The starting design is a 76-residue helical minibinder set against a Dabb family protein from Undibacterium.

Target sequence: MLGHIAAFSHHVLFCLKRPDSSEDRAQLLAALHALAQIEVVRGMHISLPAAPGHDPVVDRNYDLSLLLFFDSIEDEKTYQSHALHQKFIQENAALLGSVRVFDSFSQNSN

Starting binder: MEEIVEARLNQLARKIEEYPGDASKDANYILFQLYIRYHRAKDDGDEEELRELEEELEEVLRELDEEIEEERRRSQ

Folding the sequences together gives this model.
């Protein structure tokens, strides 16, 4: 059971500008892993769309997913302004066609 | 227009790094979206979007400056 992981989650779905470029995908993937160095990040899950099955309710319209967990929304804001996050934006934004962001408060009971 | 928009994006990024309080954290979320829009507009030659970006960046920079000053007053 993962019901008590963290108070706040930040979930980003990345669409590459060039989704057929394995080089761009590899660059973005490596850059996402580097964000783990930011101290306020309590948990990190980096993933690709799941391949098996076809279910119309499953949204596969993205190239990479970053799911981050924080102790508070204030910690997520600290992450956003961190120098490593600024570096990520400056070096990798040119690879991206779009992003979708889902920020959420945990509703899990303790 | 590309040069103007890029310069303002860099200005916003520098200001966020120099003033890493609560005011600048909100602005950084917008900065990421603006970089993505900028690179898309540049690649597409979308001059109208570049003008919209420049105007939006001026407003974000102004709002950030006001929020930073407001935070300083509350901390005194």
């Amino acid at each position: 059971m993962l019901g008590h992981i963290a108070a706040f989650s930040h979930h980003v779905l990345f669409c590459l500008k060039r989704p057929d470029s394995s080089e761009d995908r590899a660059q973005l993937l490596a850059a996402l892993h580097a964000l783990a160095q930011i101290e306020v990040v309590r948990g990190m899950h980096i993933s690709l769309p799941a391949a098996p099955g076809h279910d119309p309710v499953v949204d596969r319209n993205y190239d990479l997913s970053l799911l981050l967990f924080f102790d508070s929304i204030e910690d997520e804001k600290t992450y956003q302004s961190h120098a490593l996050h600024q570096k990520f934006i400056q070096e990798n934004a040119a690879l991206l066609g779009s992003v979708r962001v889902f920020d959420s408060f945990s509703q899990n009971s303790n | 227009m590309e040069e103007i928009v890029e310069a303002r994006l860099n200005q916003l990024a520098r200001k966020i790094e120099e003033y890493p309080g609560d005011a600048s954290k909100d602005a950084n979320y917008i900065l990421f979206q603006l970089y993505i829009r900028y690179h898309r507009a540049k690649d597409d030659g979308d001059e109208e979007e570049l003008r919209e970006l420049e105007e939006e960046l001026e407003e974000v920079l102004r709002e950030l400056d006001e929020e930073i000053e407001e935070e300083r007053r509350r901390s005194q």

The binder's second helix lies across helices and strands of the target. At one end, binder Lys25 and Asp26 meet target Lys77, and binder Asn28 and Tyr29 meet Gln80. Further along, binder Phe32, Tyr35, Ile36 and His39 cover a largely nonpolar target surface that includes Phe14, Ile89, Ala93, Leu96 and Val99. The first helix touches target Ser81 through Ile16.

All structures and effects on binding described here come from computation, not experiment. Each variant is compared with the reference, the best design up to that point.

The first variant combines A13E and F32D and is predicted to underperform the reference. No reliable pose emerges. Binder Ala13 only grazes target Gln86 and Gln90, but Phe32 rests among target Phe14, Phe88, Ile89, Leu96 and Val99. Burying a carboxylate there would probably be costly, although either substitution could contribute.

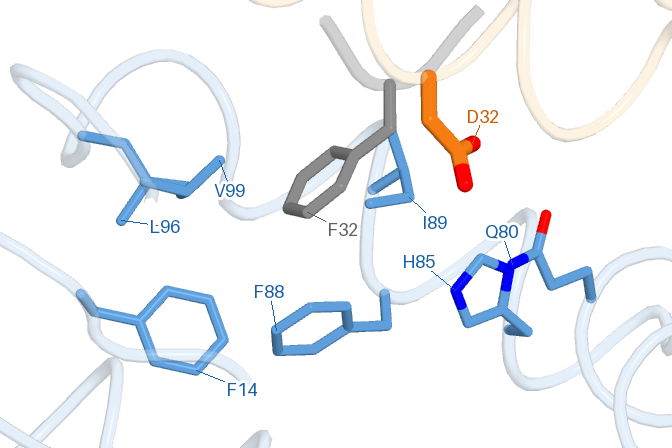
F32D beside target Phe14, Ile89, Leu96 and Val99, with the old side chain gray, the new one orange and target residues blue. Only one of the repeated predictions is pictured each time, with dashes for its possible hydrogen bonds; the text goes by what most predictions agree on, which may be fewer bonds.

With K25R in place, the binder is expected to outbind the reference. Lys25 lies against target Lys77 and Thr78, whereas arginine packs on Ile73 and Lys77 and forms salt bridges with Glu76 and Asp103. Its longer reach and broad guanidinium group seem suited to these acids. Binder Asp22 also gains a salt bridge to target Lys77. K25R is carried forward.

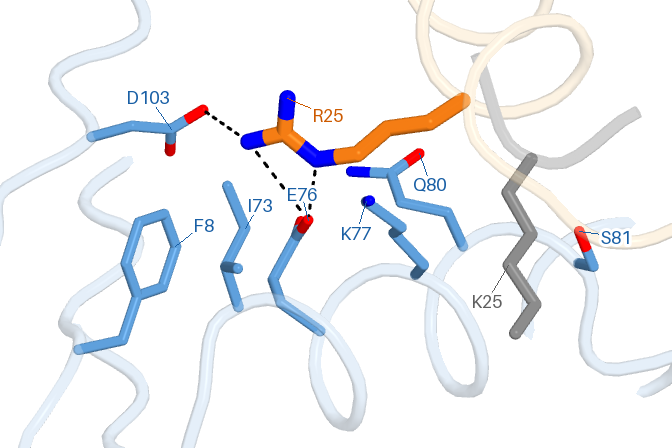
K25R with target Ile73, Glu76, Lys77 and Asp103.

Following N28L, predicted binding falls sharply. The model no longer settles on a pose. Binder Asn28 hydrogen-bonds to target Gln80, His85 and Gln86, and leucine, though similar in size, would leave those polar groups without a partner.

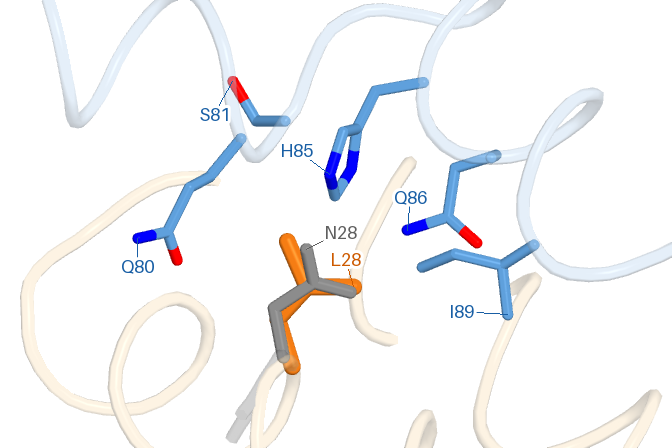
N28L with target Gln80, His85 and Gln86.

The A13H variant is computed to underperform the reference. Its placement on the target is uncertain. Since binder Ala13 makes so little contact with target Gln86 and Gln90, the likelier cause is that an imidazole ring is too bulky here.

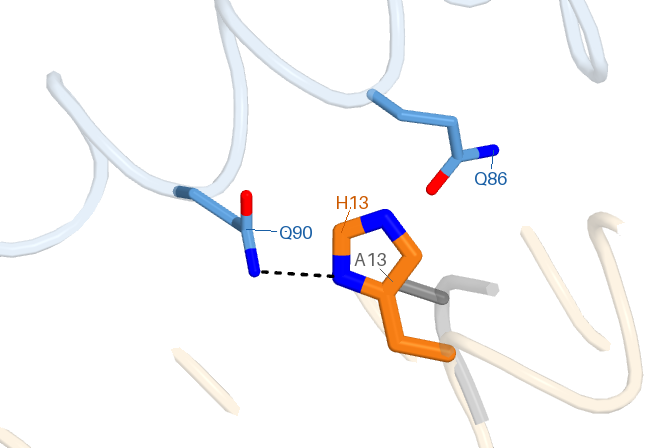
A13H with target Gln86 and Gln90.

With Y29K, the binder is predicted to fall short of the reference. Tyr29 packs on target His10, Gln80 and Val101 and hydrogen-bonds to His10, Gln80 and Asp103. Lysine makes salt bridges to Glu76 and Asp103 but retains only the Gln80 packing, and the first helix loses contact with target Ser81 and Ala83. Charge pairing apparently cannot replace the ring.

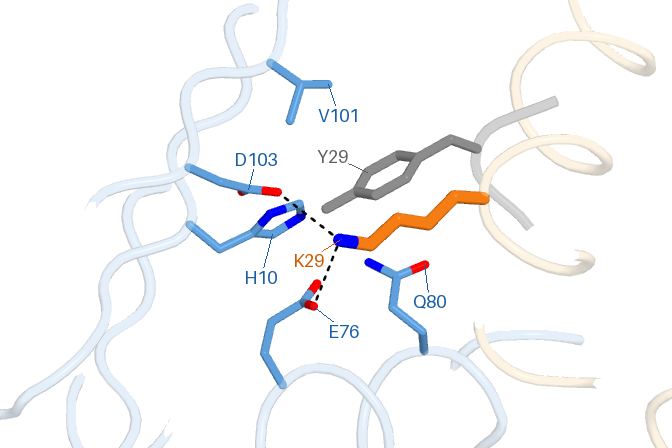
Y29K with target His10, Glu76, Gln80, Val101 and Asp103.

Following N28S, modelled binding is greatly enhanced. Serine gives up asparagine's hydrogen bonds to target His85 and the Gln80 backbone, but still bonds to Gln80 and Gln86. Binder Ile16 now packs on target Gln86, and binder Pro20 on Ser81. A smaller polar side chain may let the surfaces settle closer together. This variant becomes the reference.

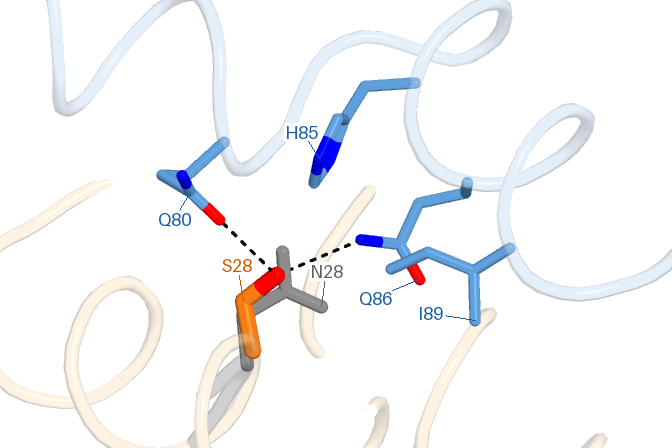
N28S with target Gln80, His85 and Gln86.

Together, I16L and P20L are predicted to leave the binder far behind the reference. Ile16, in the first helix, and Pro20, in the following loop, both pack on target Ser81, and Ile16 also makes a backbone hydrogen bond to it. The leucines scarcely reach the target. Losing isoleucine's shape or proline's rigidity could disturb this corner, but their effects cannot be separated.

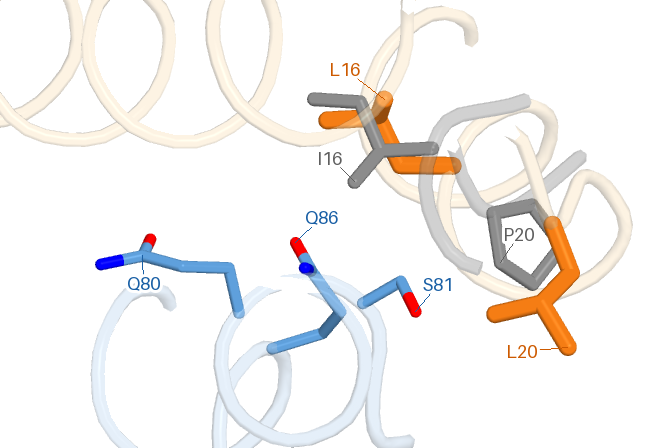
I16L and P20L with target Gln80, Ser81 and Gln86.

With E17D and Y29K, the binder is expected to fare much worse than the reference. The shorter Asp17 loses glutamate's packing on target Ala83, while Lys29 again trades ring contacts for salt bridges to target Glu76 and Asp103. Binder contacts with target Ser81 and Lys77 also diminish.

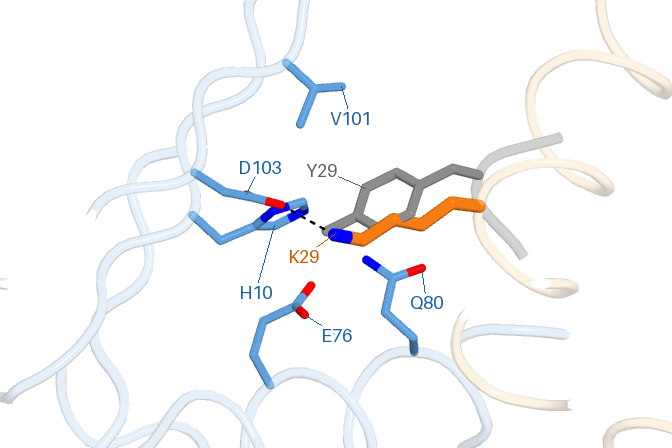
Y29K, from the variant with E17D, beside target His10, Glu76, Val101 and Asp103.

Following Y29K alone, now on the Ser28 background, predicted binding is reduced. Lysine makes the same salt bridges and again loses target His10 and Val101. The decline is smaller than for the preceding pair, suggesting that E17D adds a penalty there.

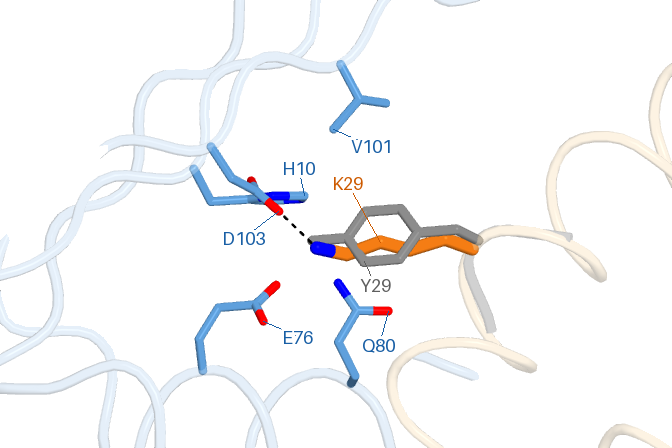
Y29K alone with target His10, Glu76, Val101 and Asp103.

The variant carrying E17R and Y29V is computed to underperform the reference by a wide margin. Arg17 packs on target Gln86 instead of Ala83, and Val29 only brushes Gln80. Valine is too short to reproduce tyrosine's contacts, a plausible source of the loss, though the first helix also loses contacts and arginine may share responsibility.

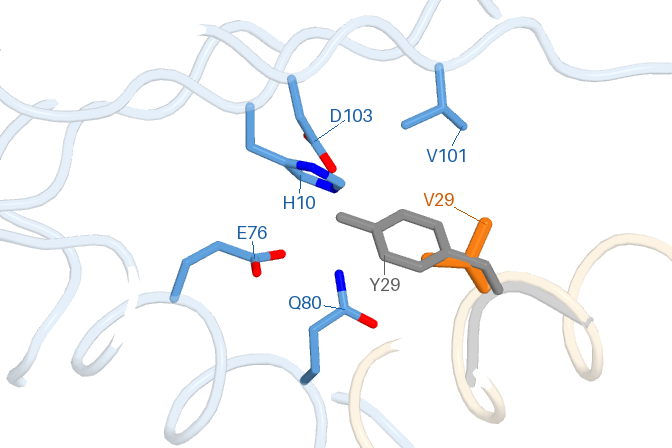
Y29V with target His10, Glu76, Gln80, Val101 and Asp103.

With Y35Q and D43S, the binder is predicted to lag far behind the reference. No dependable pose is found. The pair removes both a ring that lies on target Ile89, Gln90 and Ala93 and a salt bridge from binder Asp43 to target Lys17. This variant cannot show which matters more.

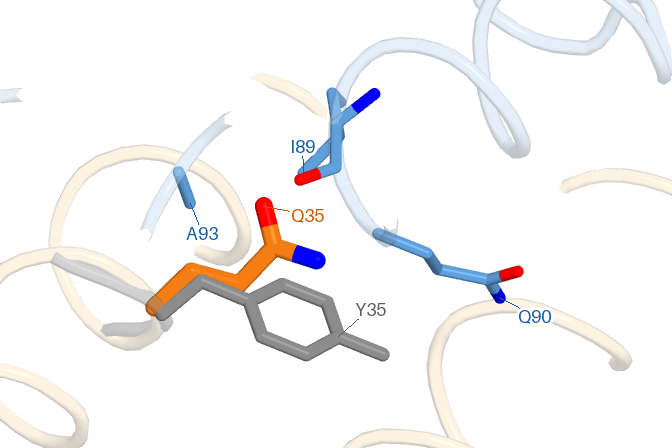
Y35Q laid onto the earlier design's pose, with target Ile89, Gln90 and Ala93.

Following I36Y, computed binding drops steeply. The binder cannot be placed with confidence. Its Ile36 fits against target Leu96 and Val99, where there is probably too little room for a long, rigid aromatic side chain.

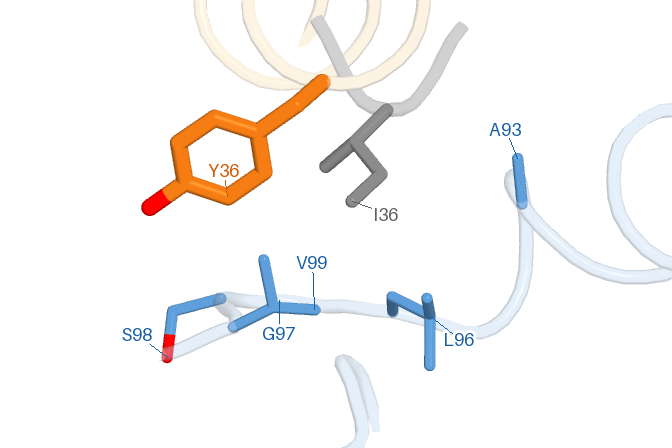
I36Y with target Ala93, Leu96, Gly97 and Val99.

The Q33L variant is predicted to perform much like the reference. Both glutamine and leucine merely skim target Val99, so the added hydrophobicity seems to find little to cover. Gln33 is retained.

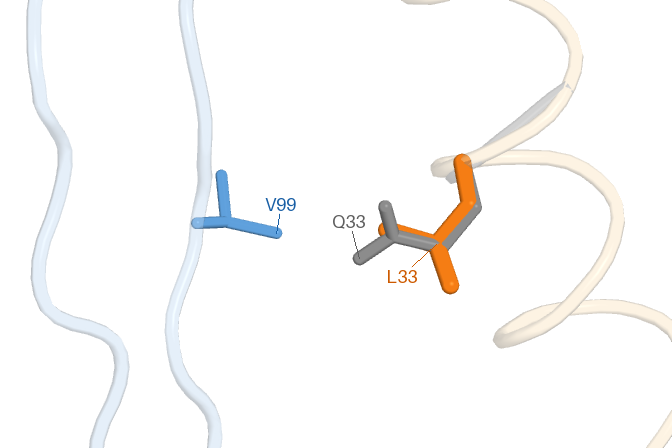
Q33L with target Val99.

With Y35A, the binder is expected roughly to match the reference. Alanine gives up most of the packing on target Ile89, Gln90 and Ala93, while binder Glu17 gains contact with target Gln86. The ring thus appears dispensable, and the earlier paired loss may reflect D43S or a poor fit for glutamine. Tyr35 stays.

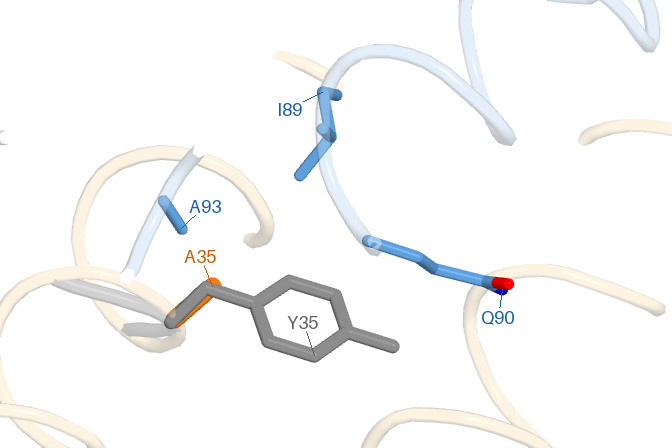
Y35A with target Ile89, Gln90 and Ala93.

Following A13S and E17M, predicted binding is enhanced. Ser13 adds a hydrogen bond to target Gln86 with little extra bulk. Met17 keeps the packing on target Ala83 and extends it to Gln86, which binder Ile16 releases. Either substitution could account for the gain, and both enter the reference.

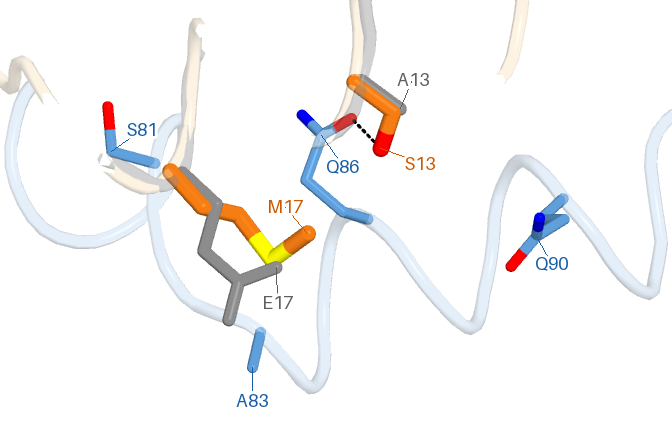
A13S and E17M with target Ser81, Ala83, Gln86 and Gln90.

The Y29F variant is computed to be about level with the reference. Phenylalanine loses the hydrogen bonds to target His10, Glu76 and Asp103 but still packs on His10 and Gln80. Taken with the lysine and valine variants, this suggests that the ring matters more than its hydroxyl. Tyr29 is kept.

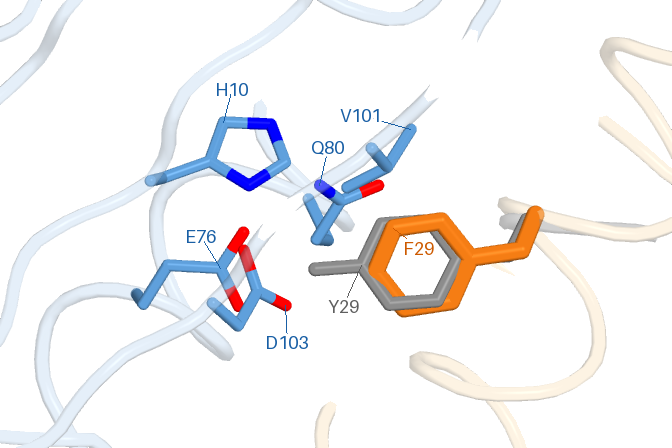
Y29F with target His10, Glu76, Gln80 and Asp103.

With I36A, the binder is predicted to underperform the reference. Alanine loses isoleucine's packing on target Leu96 and Val99, and new contacts elsewhere, including binder Phe32 on target Phe88, do not appear to compensate. Since tyrosine also fares poorly, the site seems to select for size.

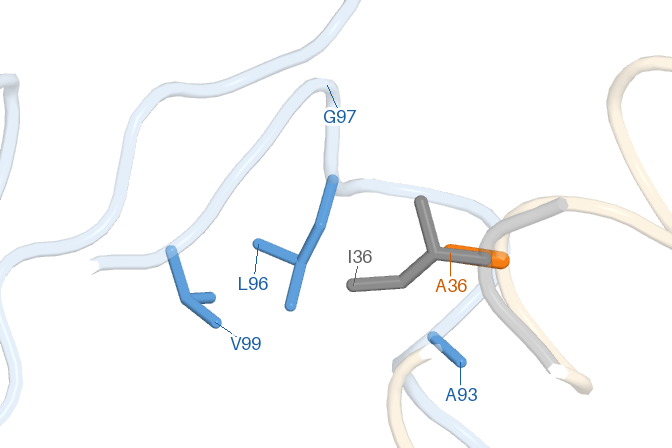
I36A with target Ala93, Leu96 and Val99.

The best design overall carries A13S, E17M, K25R and N28S. Its modelled interface is confident, and it is predicted to bind far better than the starting design.

Final binder: MEEIVEARLNQLSRKIMEYPGDASRDASYILFQLYIRYHRAKDDGDEEELRELEEELEEVLRELDEEIEEERRRSQ

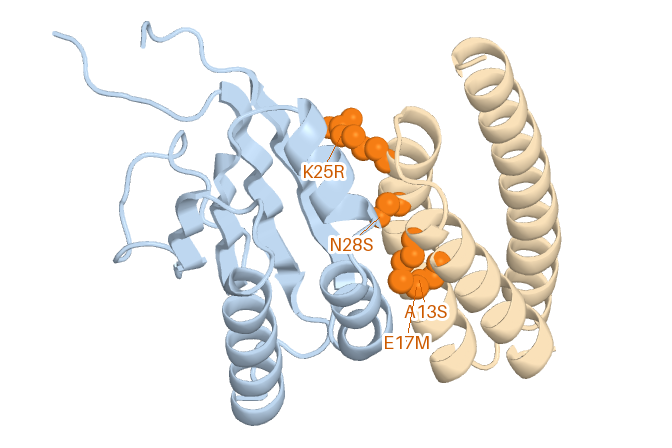
The final complex, with the target pale blue, the binder pale orange and side chains that differ from the start as orange spheres.

For this target, the predictions favor a second helix that matches both size and chemistry along its length. Binder position 25 does best with arginine, reaching target Glu76 and Asp103. Position 28 prefers a small hydrogen-bonding residue, serine, beside target Gln80 and Gln86, and position 29 an aromatic ring against His10 and Gln80. The nonpolar patch around target Leu96 and Val99 suits a medium-sized aliphatic residue at 36 and probably phenylalanine at 32, which was changed only in a pair.

Along the first helix and loop, the predictions support Ser13 with Met17 beside target Gln86, and retaining Ile16 and Pro20 against target Ser81. Binder Asp43 is prudently kept opposite target Lys17, while position 33 tolerates leucine and position 35 alanine. They weigh against bulk at 13, leucine at 28, losing the ring at 29 even in exchange for salt bridges, a much larger or smaller residue at 36 and, less certainly, a charge at 32.